# Antibody edits against Legionella ribosomal protein bL12

The target is large ribosomal subunit protein bL12 from Legionella pneumophila subsp. pneumophila.

Target sequence: MAVSKNEILETISNMTVMEVVELIEAMEEKFNVSAAAAAVAVAAPAAGAGAAAAEEQTEFTVVMTSFGSNKVNVIKAIRGITGLGLKEAKDLVEGAPSTVKEGVSKDEAASIKKELEEAGATVEVK

Starting Fv, with heavy (H:) and light (L:) chains each numbered sequentially: VH: QVQLVQSGAEVKKPGSSVKVSCKASGYSFSSYSISWVRQAPGQGLEWIGGIVLHYNYRNYNAKFQGRVTITVDKSTTTAYMELSSLRSEDTAVYFCARIGTRGRYNYMDVWGQGTTVTVSS VL: DIQMTQSPSSLSASVGDRVTITCKASQSIEKYLAWYQQKPGKAPKFLIYAASSLASGVPDRFSGSGSGTDFTLTISSLQPEDFATYFCQQQYDGKSTFGQGTKLEIK

Predicted starting complex, target first:
């Protein structure tokens, strides 16, 4: 066996809750079983834990730095993300680096970044 | 909290214009699109048009092209919809809505309370 | 232009019933479909995006399915507060097009 039980445990212990959920789903599919009773609810961190550090950033800017090798697919994604028409989306993509969205939540920014990277773009969230 | 607050009810004569305001609060105004939708008495929802604020890009329903103008005032975080050459069939409740986005999908996640516009002689 | 057709136009059902409302697009809109609930005298309320993804705070008795041209909204166990008019809405082409609505009345 190339991977020991302890290596598997160490790897799983370093996963985020969402990564564990995804692993469980993949295991359920691979082994044709259900782990419904083991479904993990993501607990929100307790407010006010410990001494206050610097405030977390609440507004993010998504910048597409390059459209990569699949410009047409990136234009299609940008049309959906921005609501722009075809010409305007094409101009935004061809003008990279360009701001796609700003003043959005962390989750919104991550969602947009994922969508654009899957389309072939390179993206910075700041 | 995210809010859209609209101007009050209007009674207008045929041939005149109406300008409905939509004051946004609780979010970064320039970061979201605004759409306008109307609902005639006992009828469904009808999209009028929208603006993508970041790009100053406007898109209108062809039915209203030439009669509708959507504008914004970023300093007061207020969107406006002006409909001209009013007819009795323009009697409706007019809503503004903010466009939420998840990935490439858009939806109207926050709505104003509506503005009743009555067009009568 | 993309047209959205809902069926039925209205229906009556009892508390606890399973209700299904359909929405058909005149051409493929992939998953660019949202659902809204509207009660009399109120603004619409956002329920579902991307055909099947529930908005925050929407009860899990609501579900959506479909892709392409045929979409459904299901309420698995109807509650008294669910009587309303339901609208589907596409945004595949950068325009917002609503279905004509389905009025759900509780017997």
């Amino acid at each position: 066996m190339a991977v020991s039980k302890n290596e598997i445990l160490e790897t799983i212990s370093n996963m985020t809750v969402m990564e564990v959920v995804e692993l469980i789903e993949a295991m359920e599919e691979k082994f044709n079983v259900s782990a419904a009773a083991a479904a993990v609810a993501v607990a929100a961190p307790a407010a006010g834990a410990g001494a206050a550090a610097a405030e977390e950033q609440t507004e993010f800017t998504v910048v597409m730095t390059s459209f990569g090798s699949n410009k047409v697919n990136v234009i299609k994604a940008i049309r959906g993300i921005t609501g722009l028409g075809l010409k305007e989306a094409k101009d935004l993509v061809e003008g990279a680096p360009s701001t796609v969205k700003e003043g959005v939540s962390k989750d919104e920014a991550a969602s947009i970044k994922k969508e654009l990277e899957e389309a072939g773009a390179t993206v910075e969230v700041k | 909290q995210v809010q859209l607050v609209q101007s009050g009810a209007e009674v207008k004569k045929p041939g005149s214009s109406v300008k409905v305001s939509c004051k946004a609060s609780g979010y970064s105004f320039s970061s979201y699109s605004i759409s306008w939708v109307r609902q005639a008495p006992g009828q469904g929802l009808e999209w009028i048009g929208g603006i993508v604020l970041h790009y100053n890009y406007r898109n209108y329903n062809a039915k209203f092209q030439g009669r509708v103008t959507i504008t914004v005032d970023k300093s007061t975080t207020t969107a406006y919809m002006e409909l001209s050459s009013l007819r009795s069939e323009d009697t409706a409740v007019y809503f503004c809505a903010r466009i939420g986005t998840r990935g490439r999908y858009n939806y109207m996640d926050v709505w104003g309370q509506g503005t009743t516009v009555t067009v009568s002689s | 232009d993309i047209q959205m057709t809902q069926s039925p136009s209205s229906l009556s059902a009892s508390v606890g019933d399973r209700v299904t409302i359909t929405c058909k697009a005149s051409q493929s809109i992939e998953k660019y479909l949202a659902w809204y609930q509207q009660k009399p005298g109120k603004a619409p309320k956002f329920l579902i995006y991307a055909a099947s993804s529930l908005a925050s705070g929407v009860p899990d008795r609501f579900s959506g399915s479909g892709s392409g041209t045929d979409f459904t909204l299901t309420i698995s166990s109807l509650q008294p507060e669910d009587f309303a008019t339901y609208f589907c809405q596409q945004q595949y082409d950068g325009k917002s097009t609503f279905g004509q609505g389905t009025k759900l009345e509780i017997k």

All structures are predicted, and each verdict on binding is computed from their interfaces rather than measured.

## Round 1

Problem: The starting Fv is the first template, the running best on which edits are made. What does changing H: serine 28 to tyrosine, in CDR-H1, do?

Solution: Predicted binding is slightly weaker, so the template stays. Serine rests against target Gly103 (unprefixed residues are the target's). Tyrosine keeps that contact, reaches Thr16 and hydrogen-bonds to Glu102. Other contacts form nearby while H:Tyr55 leaves Thr82, so the small decline has no clear explanation.

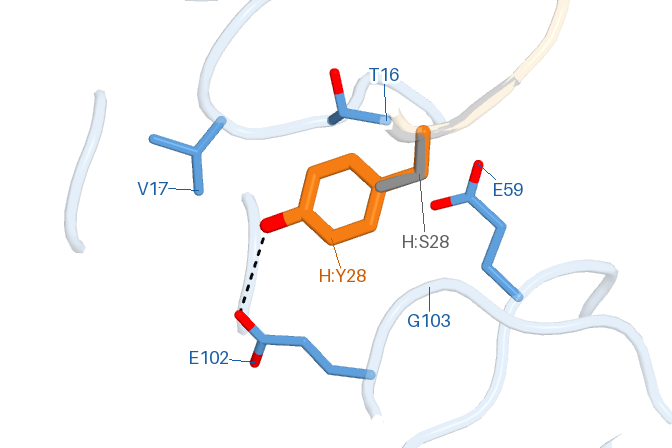
H: serine 28 (gray, old binder overlaid on the new pose) to tyrosine (orange), with target residues including Thr16, Glu102 and Gly103 in blue. Each close-up shows one of several predicted models, with close polar atoms joined by dashes; the discussion ignores those that don't recur across predictions.

## Round 2

Problem: What follows from changing H: serine 31 to glycine, also in CDR-H1?

Solution: Predicted binding is far stronger, and this becomes the template. Serine touches Gly103 and hydrogen-bonds to the Glu102 backbone, whereas glycine only grazes that strand. Meanwhile H:Ser30 bonds to Glu102, H:Thr101 meets Ile112 and H:Val52 leaves Gly83. Glycine's small size or flexibility may let the loops settle more favorably.

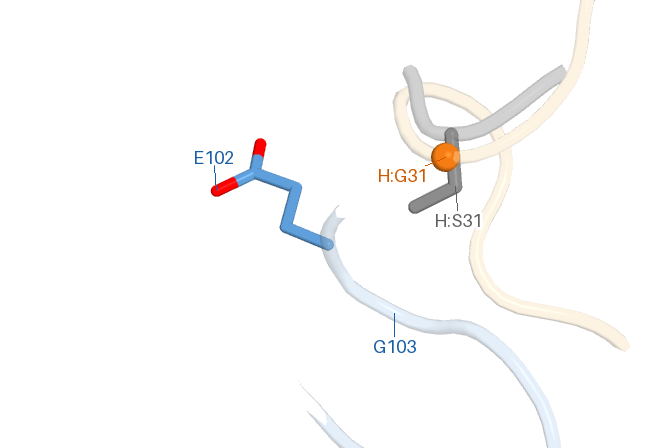
H: serine 31 to glycine, beside target Glu102 and Gly103.

## Round 3

Problem: In CDR-H3, how does H: glycine 103 to asparagine fare?

Solution: The edit weakens predicted binding and is dropped. The backbone hydrogen bond to Ser111 survives, and asparagine adds a bond to that residue's backbone and contact with Glu115. These gains do not explain the result; perhaps the loop needs a shape that glycine adopts more easily.

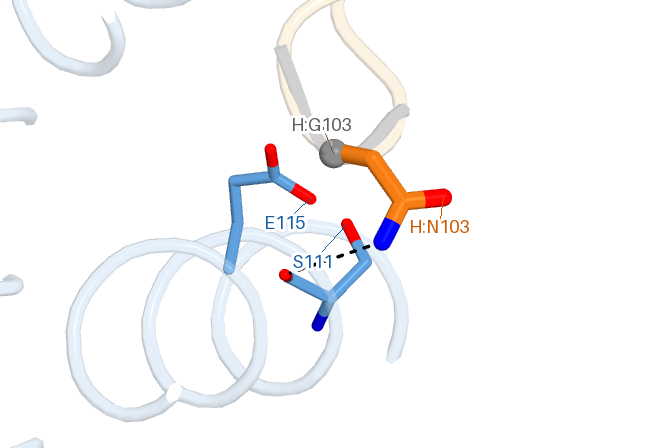
H: glycine 103 to asparagine, with target Ser111 and Glu115.

## Round 4

Problem: What happens on changing H: asparagine 106 to glutamate in CDR-H3?

Solution: The template stays, as predicted binding is far weaker. Asparagine hydrogen-bonds to the Gly80 backbone; glutamate bonds to the Gly83 backbone instead. Despite new contacts elsewhere, H:Thr101 loses Ile81, H:Tyr32 loses Val104 and H:Ser30 loses its Glu102 bond. Unlike an amide, a carboxylate cannot donate a hydrogen bond, which may force the rearrangement.

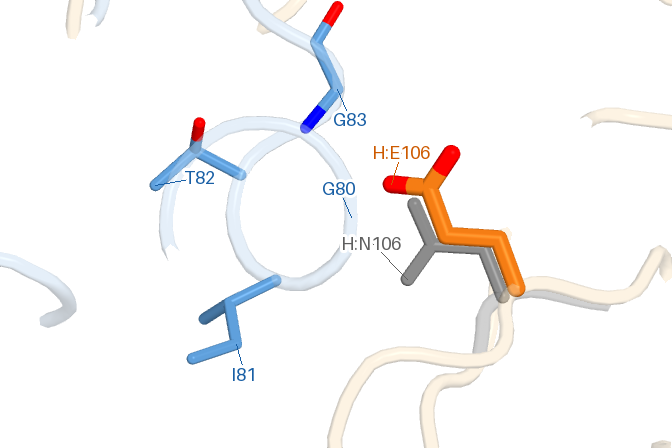
H: asparagine 106 to glutamate, near target Gly80 through Gly83.

## Round 5

Problem: In CDR-H2, what is the effect of H: histidine 54 to leucine?

Solution: Binding is predicted to be stronger, and leucine joins the template. Histidine lies against Thr99 and Glu102, hydrogen-bonding to the latter. Leucine gives up that bond and sits against Lys101 and Glu102. The nonpolar stems of these charged residues may suit a hydrophobic partner.

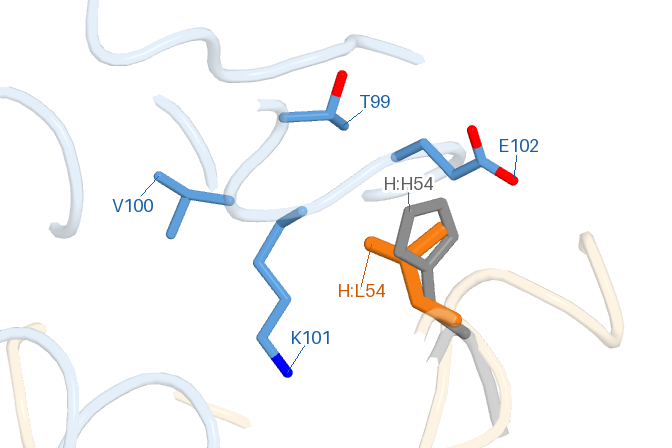
H: histidine 54 to leucine, along target Thr99 through Glu102.

## Round 6

Problem: How does the design respond to H: arginine 102 to asparagine in CDR-H3?

Solution: Predicted binding is weaker, so arginine stays. It lies against Glu108, while the shorter asparagine merely brushes Ser111. H:Ser30 and H:Tyr57 also lose hydrogen bonds, and H:Thr101 leaves Ile112. Arginine's reach and charge plausibly suit this acidic stretch of helix.

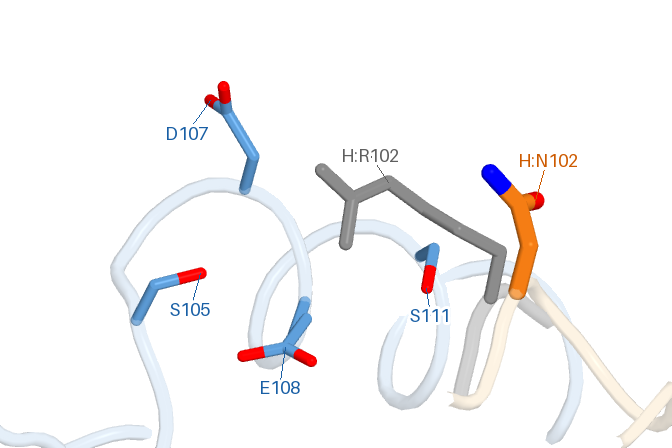
H: arginine 102 to asparagine, with target Asp107, Glu108 and Ser111.

## Round 7

Problem: What comes of changing H: valine 52 to threonine in CDR-H2?

Solution: Predicted binding is about the same, and the template keeps valine. Valine contacts Leu84; the similarly shaped threonine instead hydrogen-bonds to the backbone of Thr82, a residue H:Tyr55 now touches too. The polar gain appears to offset the nonpolar loss.

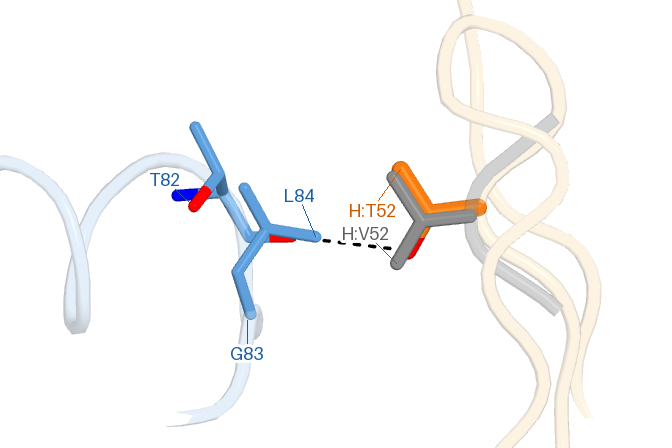
H: valine 52 to threonine, beside target Thr82, Gly83 and Leu84.

## Round 8

Problem: In CDR-L3, what does L: aspartate 93 to asparagine do?

Solution: It makes predicted binding slightly stronger and is carried forward. Aspartate has no consistent target contact, and asparagine only skims Arg79. Such a faint contact does not explain the gain, especially as arginine would ordinarily attract aspartate.

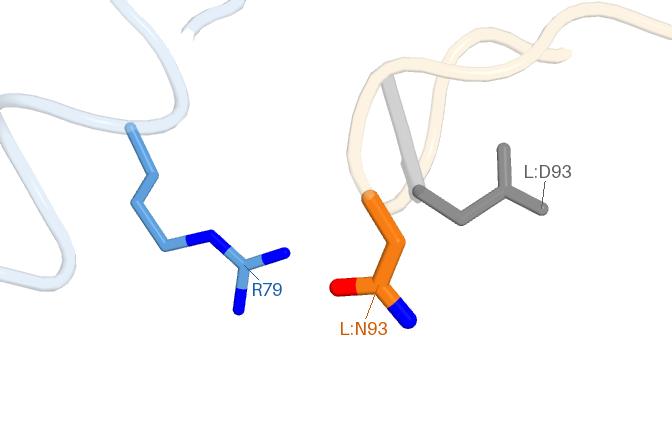
L: aspartate 93 to asparagine, near target Arg79.

## Round 9

Problem: How does H: tyrosine 32 to asparagine, in CDR-H1, compare with the template?

Solution: Its predicted binding is weaker, and tyrosine is retained. Tyrosine rests on Val104 and Glu108 and hydrogen-bonds to Glu108. Asparagine scarcely reaches the strand from Glu102 to Val104. New contacts elsewhere, including a backbone bond from H:Ser28 to Glu59, apparently cannot replace the ring and its hydroxyl.

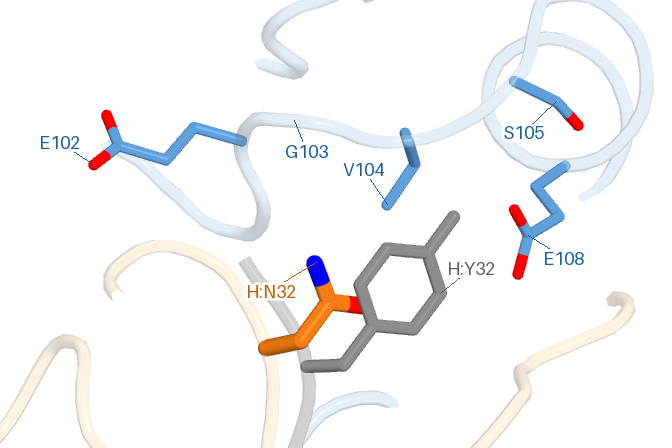
H: tyrosine 32 to asparagine, with target Glu102, Val104 and Glu108.

## Round 10

Problem: What results from H: tyrosine 32 to isoleucine?

Solution: Weaker binding is predicted, leaving the template as it is. Isoleucine loses tyrosine's hold on Val104 and Glu108 and finds no stable partner. H:Tyr27 and H:Ser28 engage Glu59, but the salt bridge from L:Glu30 to Lys76 disappears. With round 9, this suggests that neither a smaller polar group nor a smaller hydrophobic one can stand in for tyrosine.

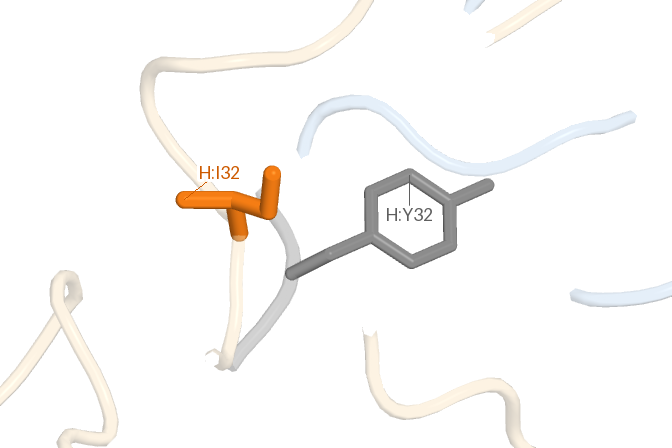
H: tyrosine 32 to isoleucine, with the old binder overlaid on the new pose and no target residue near enough to draw.

## Round 11

Problem: Back in CDR-H3, what is the effect of H: arginine 102 to lysine?

Solution: Predicted binding weakens, and the edit is set aside. Lysine keeps the positive charge and the Glu108 contact and also touches Asp107, so the contacts offer no obvious cause. Since asparagine also falls short, arginine's broad, flat guanidinium group may matter beyond its charge.

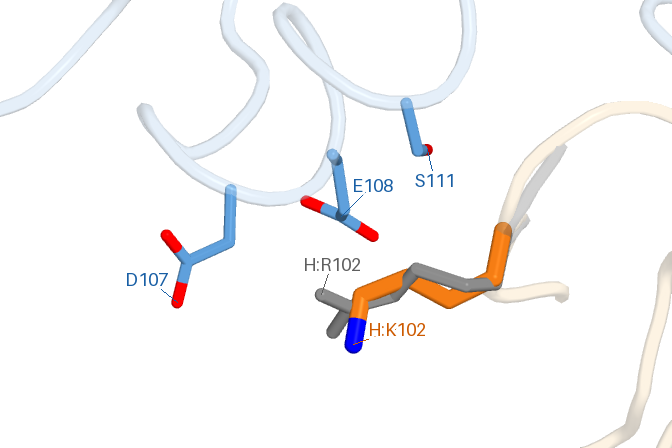
H: arginine 102 to lysine, with target Asp107, Glu108 and Ser111.

## Round 12

Problem: What does H: serine 28 to asparagine do in CDR-H1?

Solution: Predicted binding is essentially unchanged, so serine stays. Asparagine preserves the Gly103 contact and adds packing and a hydrogen bond with Glu59. Elsewhere H:Tyr32 bonds to the Ser105 backbone and L:Ser56 to Asn6. These bonds may merely replace ones the same groups make with water.

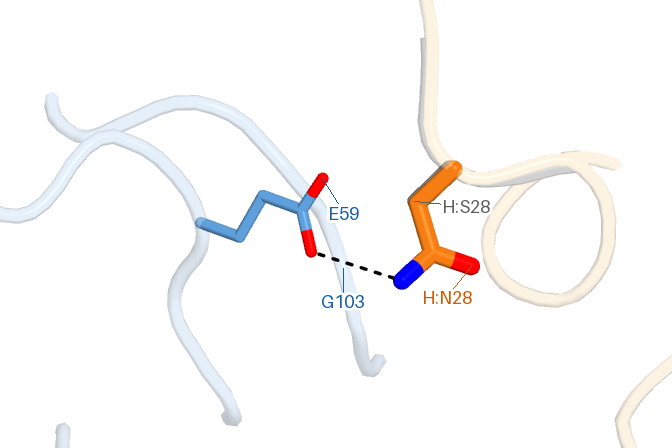
H: serine 28 to asparagine, near target Glu59 and Gly103, with the old binder overlaid on the new pose.

## Round 13

Problem: In CDR-H2, how does H: tyrosine 57 to methionine fare?

Solution: The variant has weaker predicted binding and is not kept. Both side chains lie against Leu84 and Glu88, but only tyrosine hydrogen-bonds to the Gly85 backbone. Losing that bond, the rigid ring or both probably accounts for the difference.

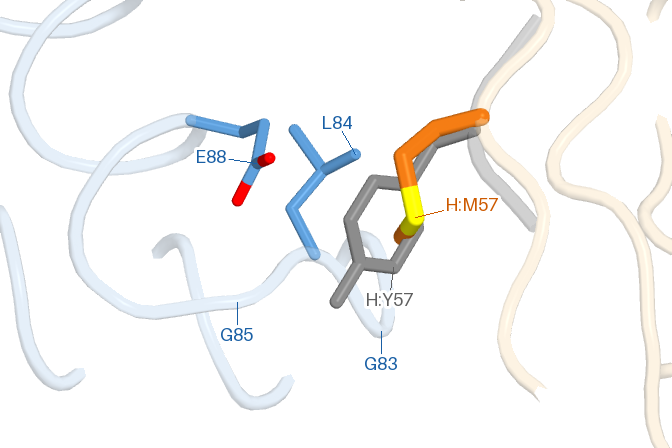
H: tyrosine 57 to methionine, beside target Leu84, Gly85 and Glu88.

## Round 14

Problem: What happens with H: tyrosine 57 to lysine?

Solution: Tyrosine stays, because predicted binding is weaker. Lysine keeps the Leu84 and Glu88 contacts and forms a salt bridge with Glu88, while H:Thr101 and L:Asn93 gain hydrogen bonds. Like methionine, however, it lacks the ring and the Gly85 bond, which seem to be worth more here than a charge pair.

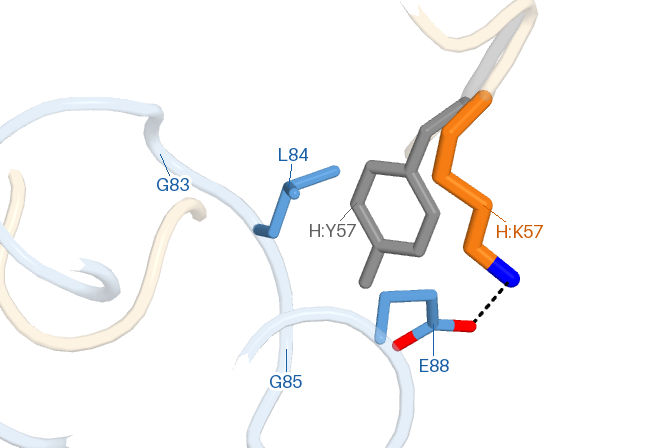
H: tyrosine 57 to lysine, beside target Leu84, Gly85 and Glu88.

## Round 15

Problem: What follows from H: asparagine 106 to phenylalanine in CDR-H3?

Solution: Far weaker binding is predicted, and the edit is discarded. The ring spreads over Gly80, Ile81 and Gly83 but cannot make asparagine's bond to the Gly80 backbone. H:Tyr32 also loses its packing with Val104 and Glu108, and H:Val52 leaves Leu84. As with glutamate, replacing the compact amide seems to unsettle other loops.

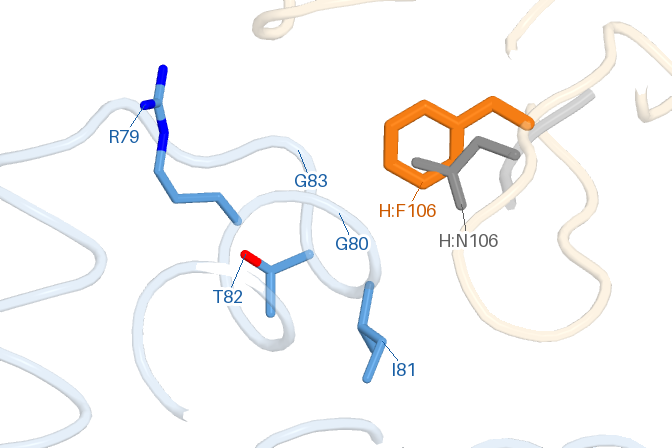
H: asparagine 106 to phenylalanine, near target Arg79 through Gly83.

## Round 16

Problem: In CDR-H1, what comes of H: serine 30 to tyrosine?

Solution: Predicted binding stays about level, and the template is unchanged. Serine hydrogen-bonds to Glu102, whereas tyrosine leans against it. The position appears to have room for either kind of contact.

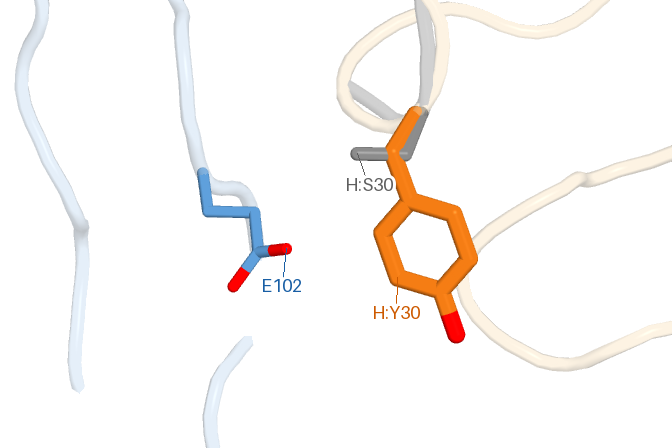
H: serine 30 to tyrosine, beside target Glu102.

## Round 17

Problem: How does the design respond to H: valine 52 to isoleucine in CDR-H2?

Solution: There is little change in predicted binding, so valine remains. Isoleucine keeps the Leu84 contact and extends to Gly83. Elsewhere L:Tyr32 meets Gly80, and H:Arg104 is no longer close to the like-charged Lys76. Together with the threonine result, this suggests a position tolerant of similarly branched side chains.

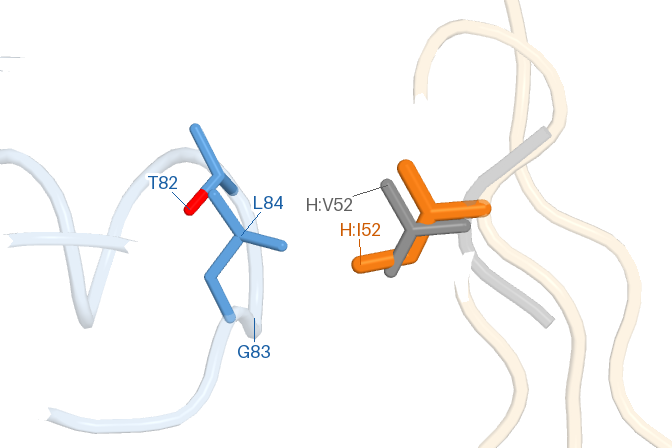
H: valine 52 to isoleucine, beside target Thr82, Gly83 and Leu84.

## The overall best design

The best design is the template set in round 8: VH: QVQLVQSGAEVKKPGSSVKVSCKASGYSFSGYSISWVRQAPGQGLEWIGGIVLLYNYRNYNAKFQGRVTITVDKSTTTAYMELSSLRSEDTAVYFCARIGTRGRYNYMDVWGQGTTVTVSS VL: DIQMTQSPSSLSASVGDRVTITCKASQSIEKYLAWYQQKPGKAPKFLIYAASSLASGVPDRFSGSGSGTDFTLTISSLQPEDFATYFCQQQYNGKSTFGQGTKLEIK

It carries H: serine 31 to glycine, H: histidine 54 to leucine and L: aspartate 93 to asparagine. Its predicted binding is far stronger than the starting Fv's, and its interface is modelled with confidence.

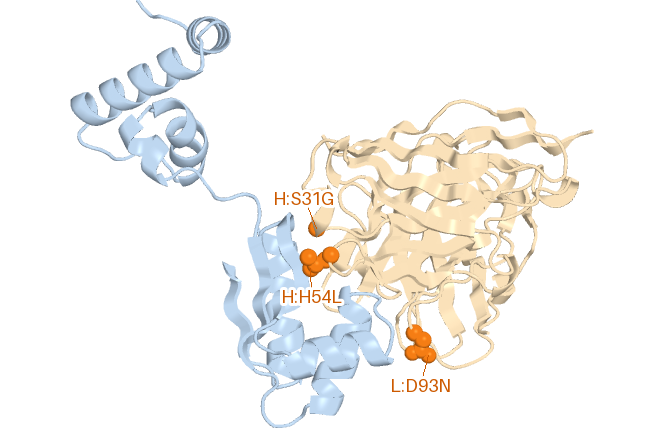
The whole final complex, with the target pale blue, the binder pale orange and side chains that differ from the start as orange spheres.

## What this target wants from a binder

In CDR-H3, the predictions favor a compact amide at H:Asn106, bonded to the Gly80 backbone; its replacements cause the largest losses. They also favor H:Arg102 against Glu108 and no side chain at H:Gly103. Tyrosines suit H:32 and H:57, where each combines ring packing with a hydrogen bond, to Glu108 and the Gly85 backbone respectively. Along the strand around Glu102, glycine is strongly preferred to serine at H:31, and hydrophobic leucine is preferred to histidine at H:54. Neutral L:Asn93 has a slight edge over aspartate.

Other modelled contacts go untested by edits: H:Tyr55 on Leu84 and Leu92, H:Thr101 on Ile81 and Ile112, and salt bridges from H:Arg104 to Glu115 and L:Glu30 to Lys76. Positions H:28, H:30 and H:52 respond little to the edits tried.

The predictions argue against an acid or bulky ring at H:106, against replacing H:Tyr32 or H:Tyr57 with nonaromatic residues, and against treating lysine as equivalent to H:Arg102. Nor do they reward extra contacts as such: the largest predicted gain comes from removing a side chain.